# Binding along an exposed strand of a GNAT acetyltransferase

An exposed strand poses a particular chemical problem: its backbone offers hydrogen bonds, but water can satisfy these too, so a binder must also suit the side chains around them. Here the strand, with the loop leading into it, lay near the N terminus of an acetyltransferase (GNAT) family protein from Bacteroidota.

Target sequence: MPNKVLAPQSFIYKVNPDLGELDWNHICELFASVNWRTRTAEELKKAFSTGSWKIFVYKDDQLIGFGRTIDDGRYYAMLGDVIVDPDFQGQGLGKEIVNRLNALLQDYHFVTLTAAPGKGDFYTSLGWKKQTTAYIWPQGPKQLRQHTAEG

Starting minibinder, 77 residues: ESEEEKIDKIVKEMAKEIIEELKKKYKDFDEIKPSKIKRKKRKINGKEYRVRSLTIKFRRRKDKRLIEIPIDFPIEN

Folding the sequences together gives this model.
């Protein structure tokens, strides 16, 4: 059968968009959709204003994913809040968000992340290495259980 | 002209049309040179396809904010 070029597949990645132009109530709903339900729109907007890099992903003008850095602009950075709408998971969007944020951090000296429980294989598949020198001060028994050998 | 070169030409023309439509949507942005077309394989709905991939880029004039649009053109055998 002859080769045929099919309809294209695309997502729009906005880097450091104007935070005032975003729908923070919808962003809260995306957090809730992955069972992170304790965040308010006001607190999220404040948190997202502090890092050097944020990426927001759209399909047909619908916000469906995002991620951010927690960083000092020069030396240390951590990736955080990498979220993809469950209806759009399995299409490589999480990989694209992580890889694009990591590329923006290429001149930083020390780039880390803390994987959600059960997500380590996702990050190792992208080339991230498990860090043996990371320490956590647990904010409660759940963090102790989920993020340390003692739990 | 090879089959792969014919596919590349079709994708380039489709990409030009998409860029013109996006310019209408992003009037406050300048187009940045898109990436070169790459030949890749991608899994779509559980099935592996050959794809042509490129990234279209725009930068907003007033504040230099960046939009990147990676586009995959799947190829049916």
């Amino acid at each position: 059968m002859p080769n045929k070029v099919l309809a294209p597949q695309s997502f729009i990645y906005k880097v450091n968009p104007d935070l005032g132009e975003l729908d923070w109530n919808h962003i809260c709903e995306l957090f809730a959709s992955v069972n992170w339900r304790t965040r308010t729109a006001e607190e999220l907007k404040k948190a997202f204003s502090t890092g050097s890099w944020k990426i927001f992903v759209y399909k047909d003008d619908q916000l469906i994913g995002f991620g951010r850095t927690i960083d000092d602009g020069r030396y240390y950075a951590m990736l955080g809040d990498v979220i993809v709408d469950p209806d759009f998971q399995g299409q490589g969007l999480g990989k694209e968000i992580v890889n694009r944020l990591n590329a923006l951090l290429q001149d930083y000296h020390f780039v880390t992340l803390t994987a959600a429980p059960g997500k380590g294989d996702f990050y190792t598949s992208l080339g991230w290495k498990k860090q043996t020198t990371a320490y956590i001060w647990p904010q409660g028994p759940k963090q102790l259980r989920q993020h340390t050998a003692e739990g | 002209e090879s089959e792969e070169e014919k596919i590349d030409k079709i994708v380039k023309e489709m990409a030009k049309e998409i860029i013109e439509e996006l310019k209408k949507k992003y009037k406050d942005f300048d187009e940045i040179k898109p990436s070169k077309i790459k030949r890749k394989k991608r899994k779509i709905n559980g099935k592996e396809y050959r794809v042509r991939s490129l990234t279209i880029k725009f930068r907003r004039r007033k504040d230099k904010r960046l939009i990147e649009i990676p586009i995959d053109f799947p190829i049916e055998n």

The binder's fourth strand and tail ran antiparallel to the target, making backbone hydrogen bonds at intervals from target V15 to K4. Its helix covered target V5 and P8, while binder E68 formed a salt bridge with R100 on a target helix.

All structures and binding effects described here were predicted by a model, and experiments might show otherwise. Each trial altered the template, meaning the best design up to that point. Residues belong to the binder unless marked as the target's.

## The pairing strand and its neighbours

Trial 1 combined R65→E, L66→M and P74→S, and the variant was predicted to be affinity-neutral. Positions 66 and 74 kept their backbone hydrogen bonds to target V15 and L6, which may explain the tolerance. E65 lost arginine's hydrogen bond to the target N16 backbone and sat near the like charge of target E21, without evident net cost. The template stayed unchanged.

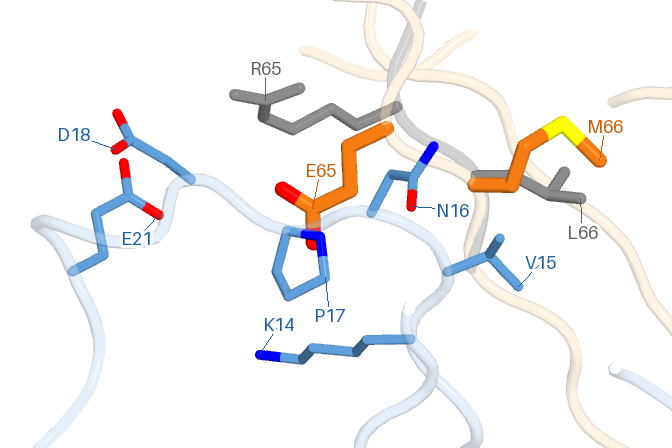
R65→E and L66→M, with old side chains in gray and new ones in orange, beside target V15, N16, P17, D18 and E21 in blue. Only one of the repeated predictions is pictured each time, with dashes for its possible hydrogen bonds; the text follows the consensus of the predictions, so the two can differ.

In trial 2, modelling L66→K, I69→L and E76→Y suggested far poorer binding. The original residues had rested against target V15, I12 and L6, respectively, spanning the paired segment. The variant could not be placed reliably on the target, and no single change could be blamed.

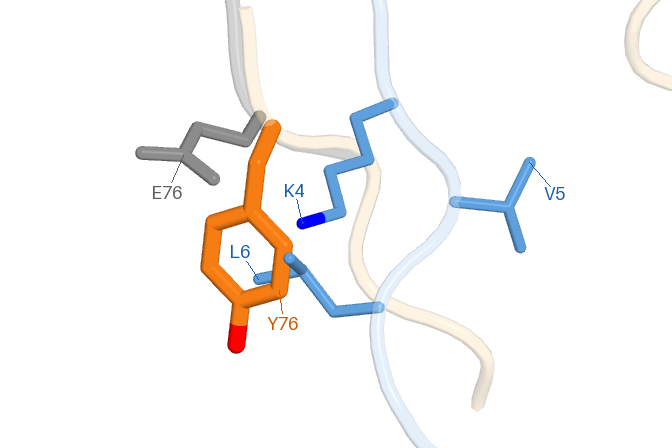
E76→Y, with the variant laid onto the earlier design's pose, near target K4, V5 and L6.

The binder bearing F73→L, in trial 3, was expected to stick far worse than the template. Phenylalanine had lain against target V5 and P8; with leucine, no dependable binding arrangement emerged. Since both side chains are nonpolar, hydrophobicity alone seemed insufficient, and the flat shape of the ring may have mattered.

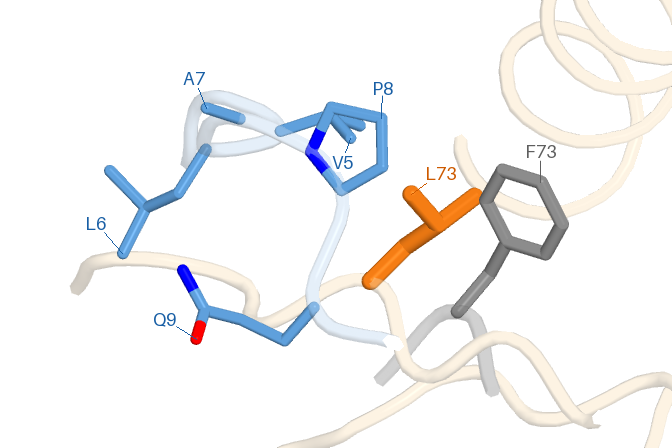
F73→L beside the target segment from V5 to Q9.

For R50→K and E68→R in trial 4, the computed outcome was a large loss. R50 had hydrogen-bonded to target N3, and E68 had paired with target R100. Setting one arginine against another plausibly caused repulsion, but the variant's position was uncertain and the two changes were not separated.

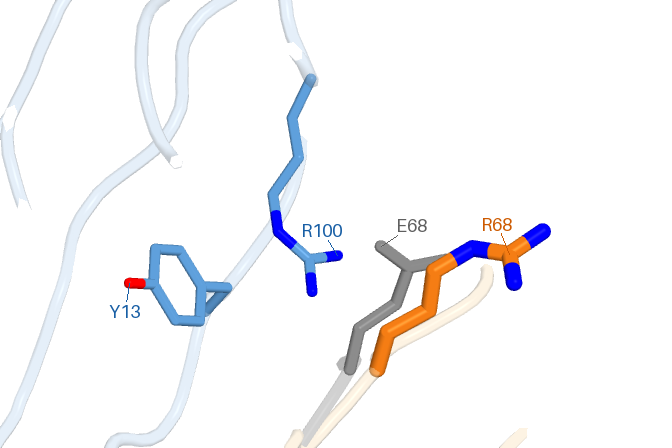
E68→R, superimposed on the earlier design's pose, with target Y13 and R100.

Trial 5 introduced Y49→M, I71→Y and I75→W, a combination predicted to reduce affinity greatly. The replaced residues had touched target L6, S10 and N3, respectively. Two bulkier side chains on the pairing strand may have crowded the interface, although there was no trustworthy structure to confirm this.

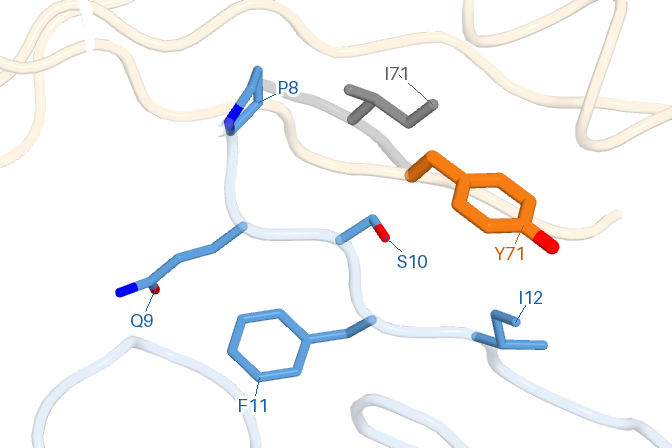
I71→Y alongside target residues P8 through I12.

## The helix and the middle of the strand

Modelling M14→R and I71→T in trial 6 suggested better binding. On the helix, methionine had simply touched target V5, whereas arginine donated a hydrogen bond to that residue's backbone. T71 preserved the contact with target S10, along with the β-branching that suits strands. Elsewhere, I75 gained contact with target V5 and R60 lost its salt bridge to target E21. Neither change could be credited alone, and both entered the template.

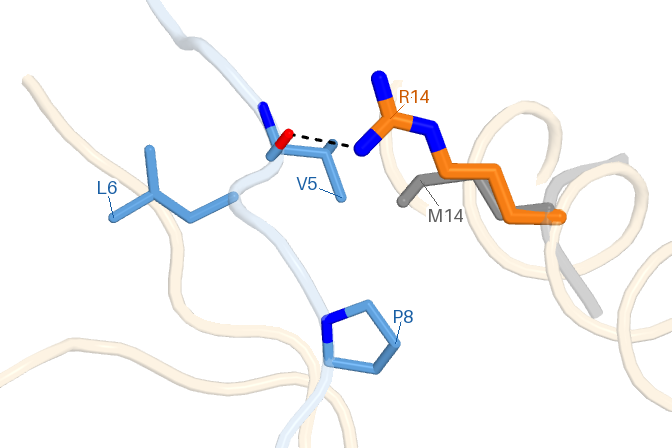
M14→R near target V5, L6 and P8.

In trial 7, the binder bearing T55→D and F73→Y was predicted to hold far less well than the new template. T55, on the third strand, had only grazed target R100, while F73 had covered target V5 and P8. Tyrosine's hydroxyl may have fitted poorly there, or aspartate may have weakened its own strand; without a credible model of the complex, the cause remained open.

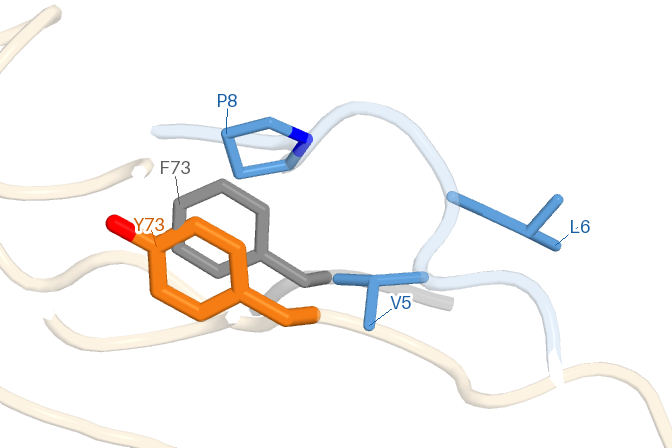
F73→Y with target V5, L6 and P8.

The predicted outcome of P70→L in trial 8 was a large gain. Proline had contacted target Y13 and R100, but it has no backbone NH to donate. Leucine supplied one, formed a backbone hydrogen bond with target F11, and settled against target Y13 and E96. Neighbouring T71 now hydrogen-bonded to target S10, although I7 and R50 lost their contacts with target N3. Filling a gap in the strand pairing was the likely benefit, and L70 was carried forward.

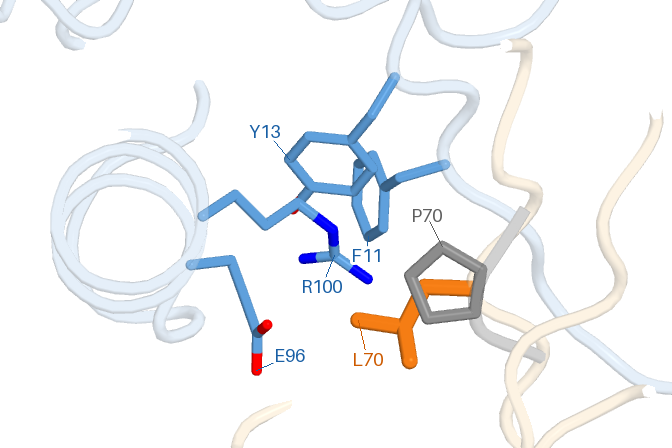
P70→L among target F11, Y13, E96 and R100.

## The ends of the strand and the rim

In trial 9, P74→R was computed to be an affinity-neutral change and was not kept. Arginine retained both the packing and the backbone hydrogen bond with target L6, and new peripheral contacts with target M1 and Q91 brought no clear benefit. Unlike P70, this proline already took part in backbone pairing, so there was presumably no gap to fill.

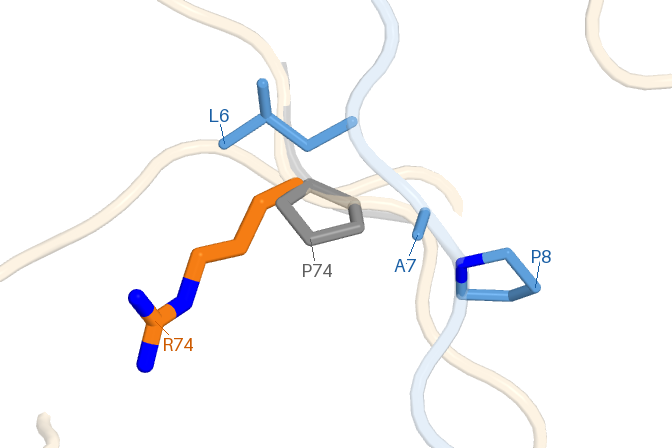
P74→R beside target L6, A7 and P8.

Modelling R60→E, E68→D and F73→H in trial 10 suggested essentially unchanged binding, and the template stood. E60 gave up the salt bridge that R60 by then made with target D18, while D68 still reached target R100. H73 touched target P8 but no longer V5, and R14 gained a hydrogen bond to the target L6 backbone. Histidine's flat ring may have partly substituted for phenylalanine in this setting.

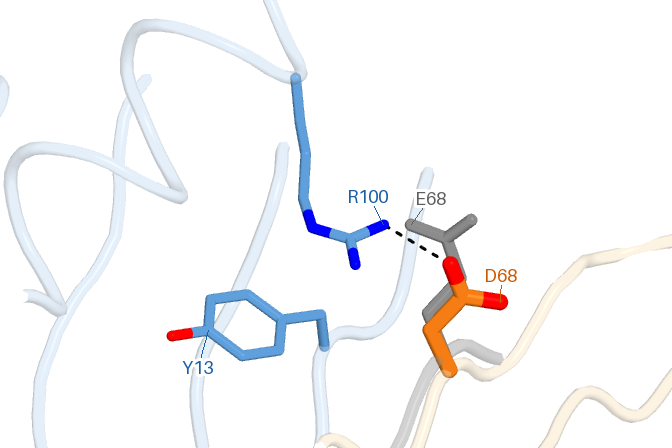
E68→D with target Y13 and R100.

The binder bearing R60→V, in trial 11, was expected to stick worse than the template. Valine on the third strand could not pair with target D18, and R65 also lost its hydrogen bond to the target N16 backbone. Because the same salt bridge had vanished without net penalty in trial 10, its loss was probably not the whole explanation.

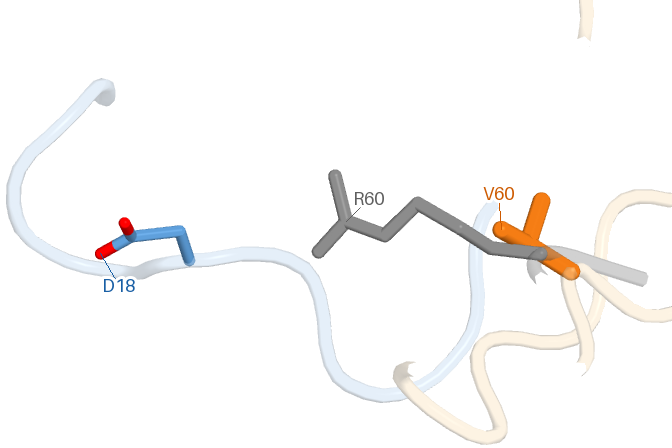
R60→V and target D18.

For I44→Y in trial 12, the computed outcome was a wash. Isoleucine on the second strand had scarcely reached target Q9, whereas tyrosine lay against target Q9, F11 and Q91. Meanwhile R65 lost a salt bridge with target D18. The added packing may have been offset, or simply worth little, and the change was not retained.

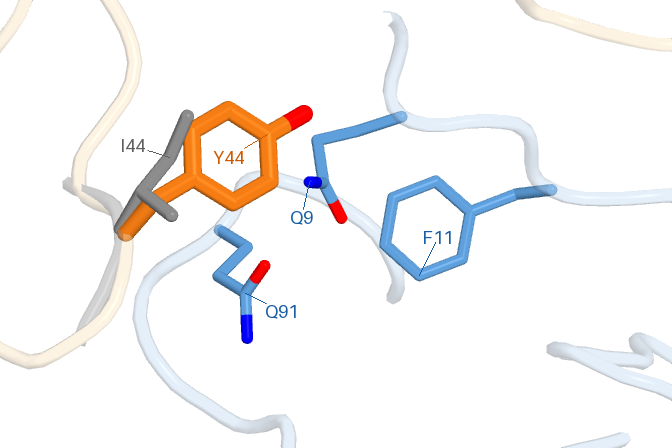
I44→Y near target Q9, F11 and Q91.

Trial 13 paired the binder changes E21→K and P74→L, which together were predicted to reduce affinity. Helix position 21 made no lasting target contact in either form, and L74 kept proline's interactions with target L6. Packing was even added elsewhere, on target W53 and R100, so the contacts did not explain the decline.

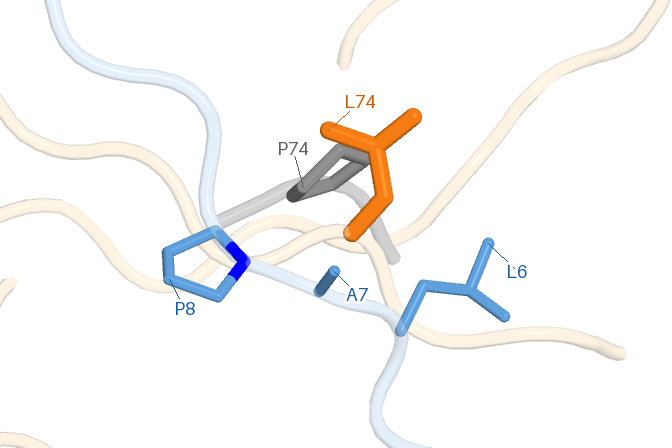
P74→L next to target L6, A7 and P8.

In trial 14, modelling Y26→Q and K43→N suggested poorer binding. Loop residue 26 lost a glancing contact with target I12, while position 43, on the second strand, remained at the fringe near target G90. Such marginal contacts offered little explanation.

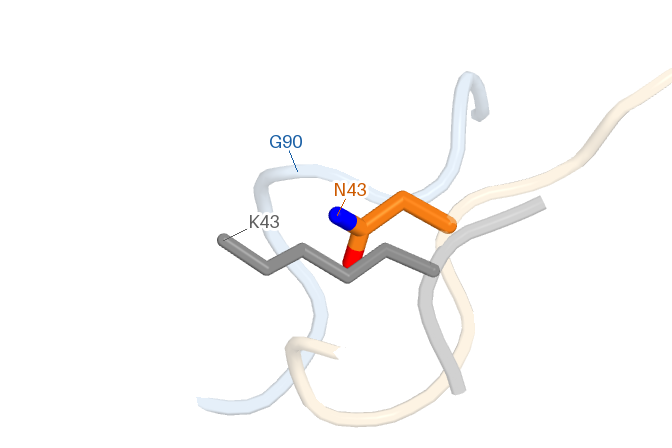
K43→N near target G90.

## The surface around target R100 and the N-terminal loop

The binder bearing E1→L, I44→F and E68→Y, in trial 15, was predicted to stick better than the template. Y68 kept the backbone hydrogen bond to target Y13 and exchanged the salt bridge for packing against target V15 and R100. An aromatic ring can lie against both a nonpolar side chain and an arginine. Since neither L1 nor F44 touched the target consistently, Y68 was a plausible contributor, though this trial did not isolate it. All three changes entered the template.

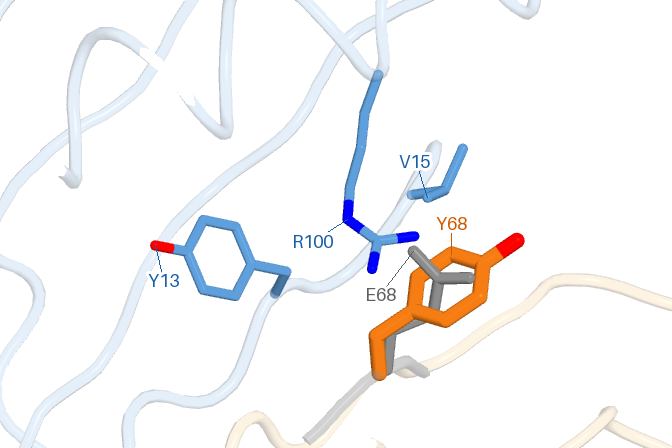
E68→Y among target Y13, V15 and R100.

For I7→Y in trial 16, the modelled outcome was neither gain nor loss. This helix position shifted its contact from target N3 to V5, while I75 lost its own contact with target V5. One contact apparently replaced another, and I7 stayed.

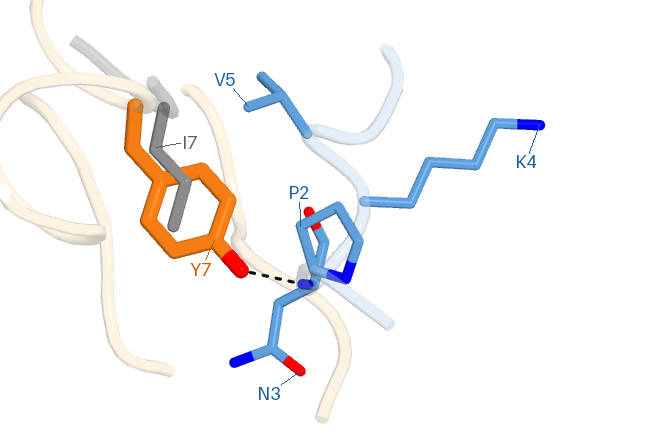
I7→Y beside target P2, N3, K4 and V5.

In trial 17, Y68→N was computed to be an affinity-reducing change. Asparagine preserved the backbone bond to target Y13 and still touched target R100, but no longer reached target V15. The salt bridges from R60 and R65 to target D18 also disappeared. This single change supported the inference that tyrosine's larger surface was useful.

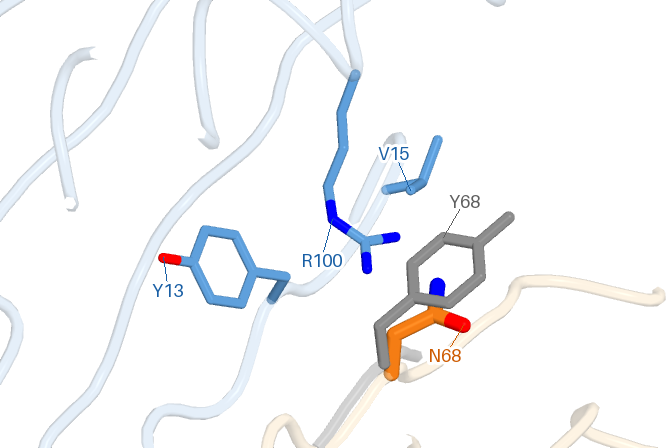
Y68→N with target Y13, V15 and R100.

Modelling R65→I, L66→E and F73→H in trial 18 suggested far poorer binding, with no well-defined complex. In the template, R65 had engaged target N16 and D18, L66 had met target V15, and F73 had covered target V5 and P8. Each position had tolerated a substitution before, including this same histidine, so the particular new residues, their combination or the altered template may have been responsible.

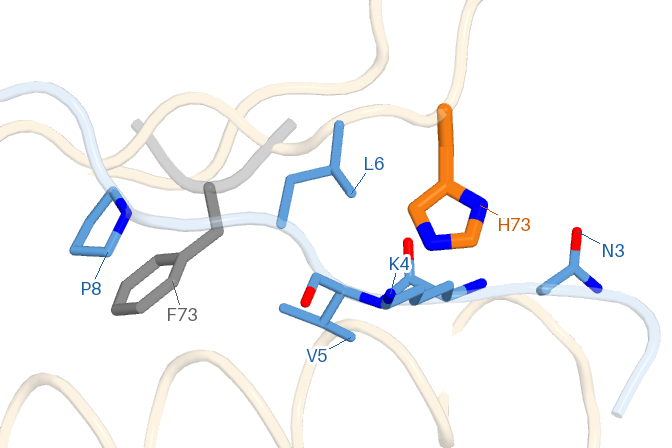
F73→H, placed on the earlier design's pose, near target N3 through L6 and P8.

In trial 19, the binder bearing V11→F and L70→H was expected to hold far less well than the template. H70 kept the backbone bond to target F11 and added hydrogen bonds to target E96 and R100. On the helix, however, positions 10 and 11 lost their packing against target V5, R14 lost its hydrogen bond there, and I7 left target N3. The bulky phenylalanine may have disturbed this contact surface, or removing water from histidine may have cost more than its new bonds repaid.

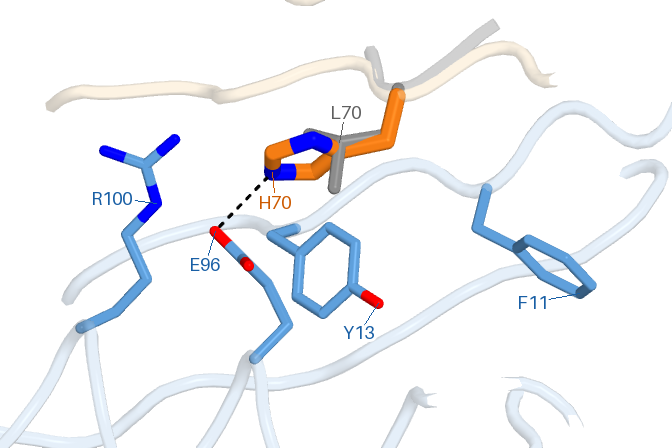
L70→H among target F11, Y13, E96 and R100.

## The whole interface

The best design was the template established in trial 15, carrying E1→L, M14→R, I44→F, E68→Y, P70→L and I71→T. It was predicted to bind far better than the starting design, and its interface was modelled with confidence.

Final sequence: LSEEEKIDKIVKERAKEIIEELKKKYKDFDEIKPSKIKRKKRKFNGKEYRVRSLTIKFRRRKDKRLIYILTDFPIEN

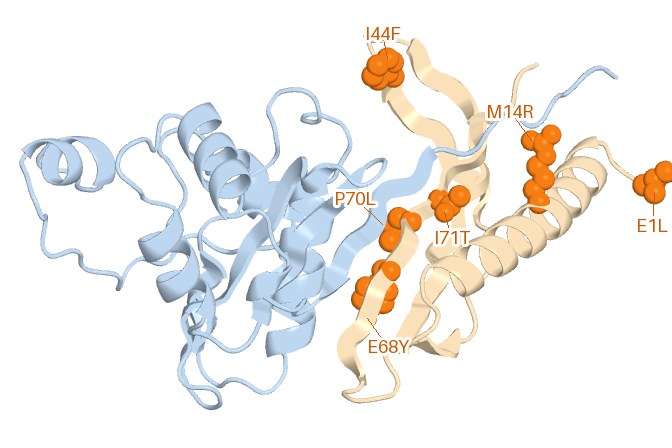
The final complex, with the target in pale blue, the binder in pale orange and side chains that differ from the start as orange spheres.

The predictions favored, above all, regular backbone pairing, from binder positions 66, 68, 70, 72, 74 and 76 to target V15, Y13, F11, Q9, L6 and K4. At position 70 they strongly preferred leucine, with its free backbone NH, to proline, whereas proline served adequately at 74. At 68 they preferred tyrosine, spanning target V15 and R100, to the smaller asparagine.

Around this strand, the favored design placed phenylalanine at 73 over target V5 and P8, with aliphatic helix residues at 10, 11 and 18 on the same loop. It also had hydrogen-bonding side chains at 14 and 71, which were introduced only as a pair, and arginines at 60 and 65 near target D18.

The predictions disfavored leucine at 73 and valine at 60 as single changes. Less certainly, because they came in combinations, they argued against arginine at 68, charged residues at 66, tyrosine at 73, and bulky aromatics at 11, 71 and 75.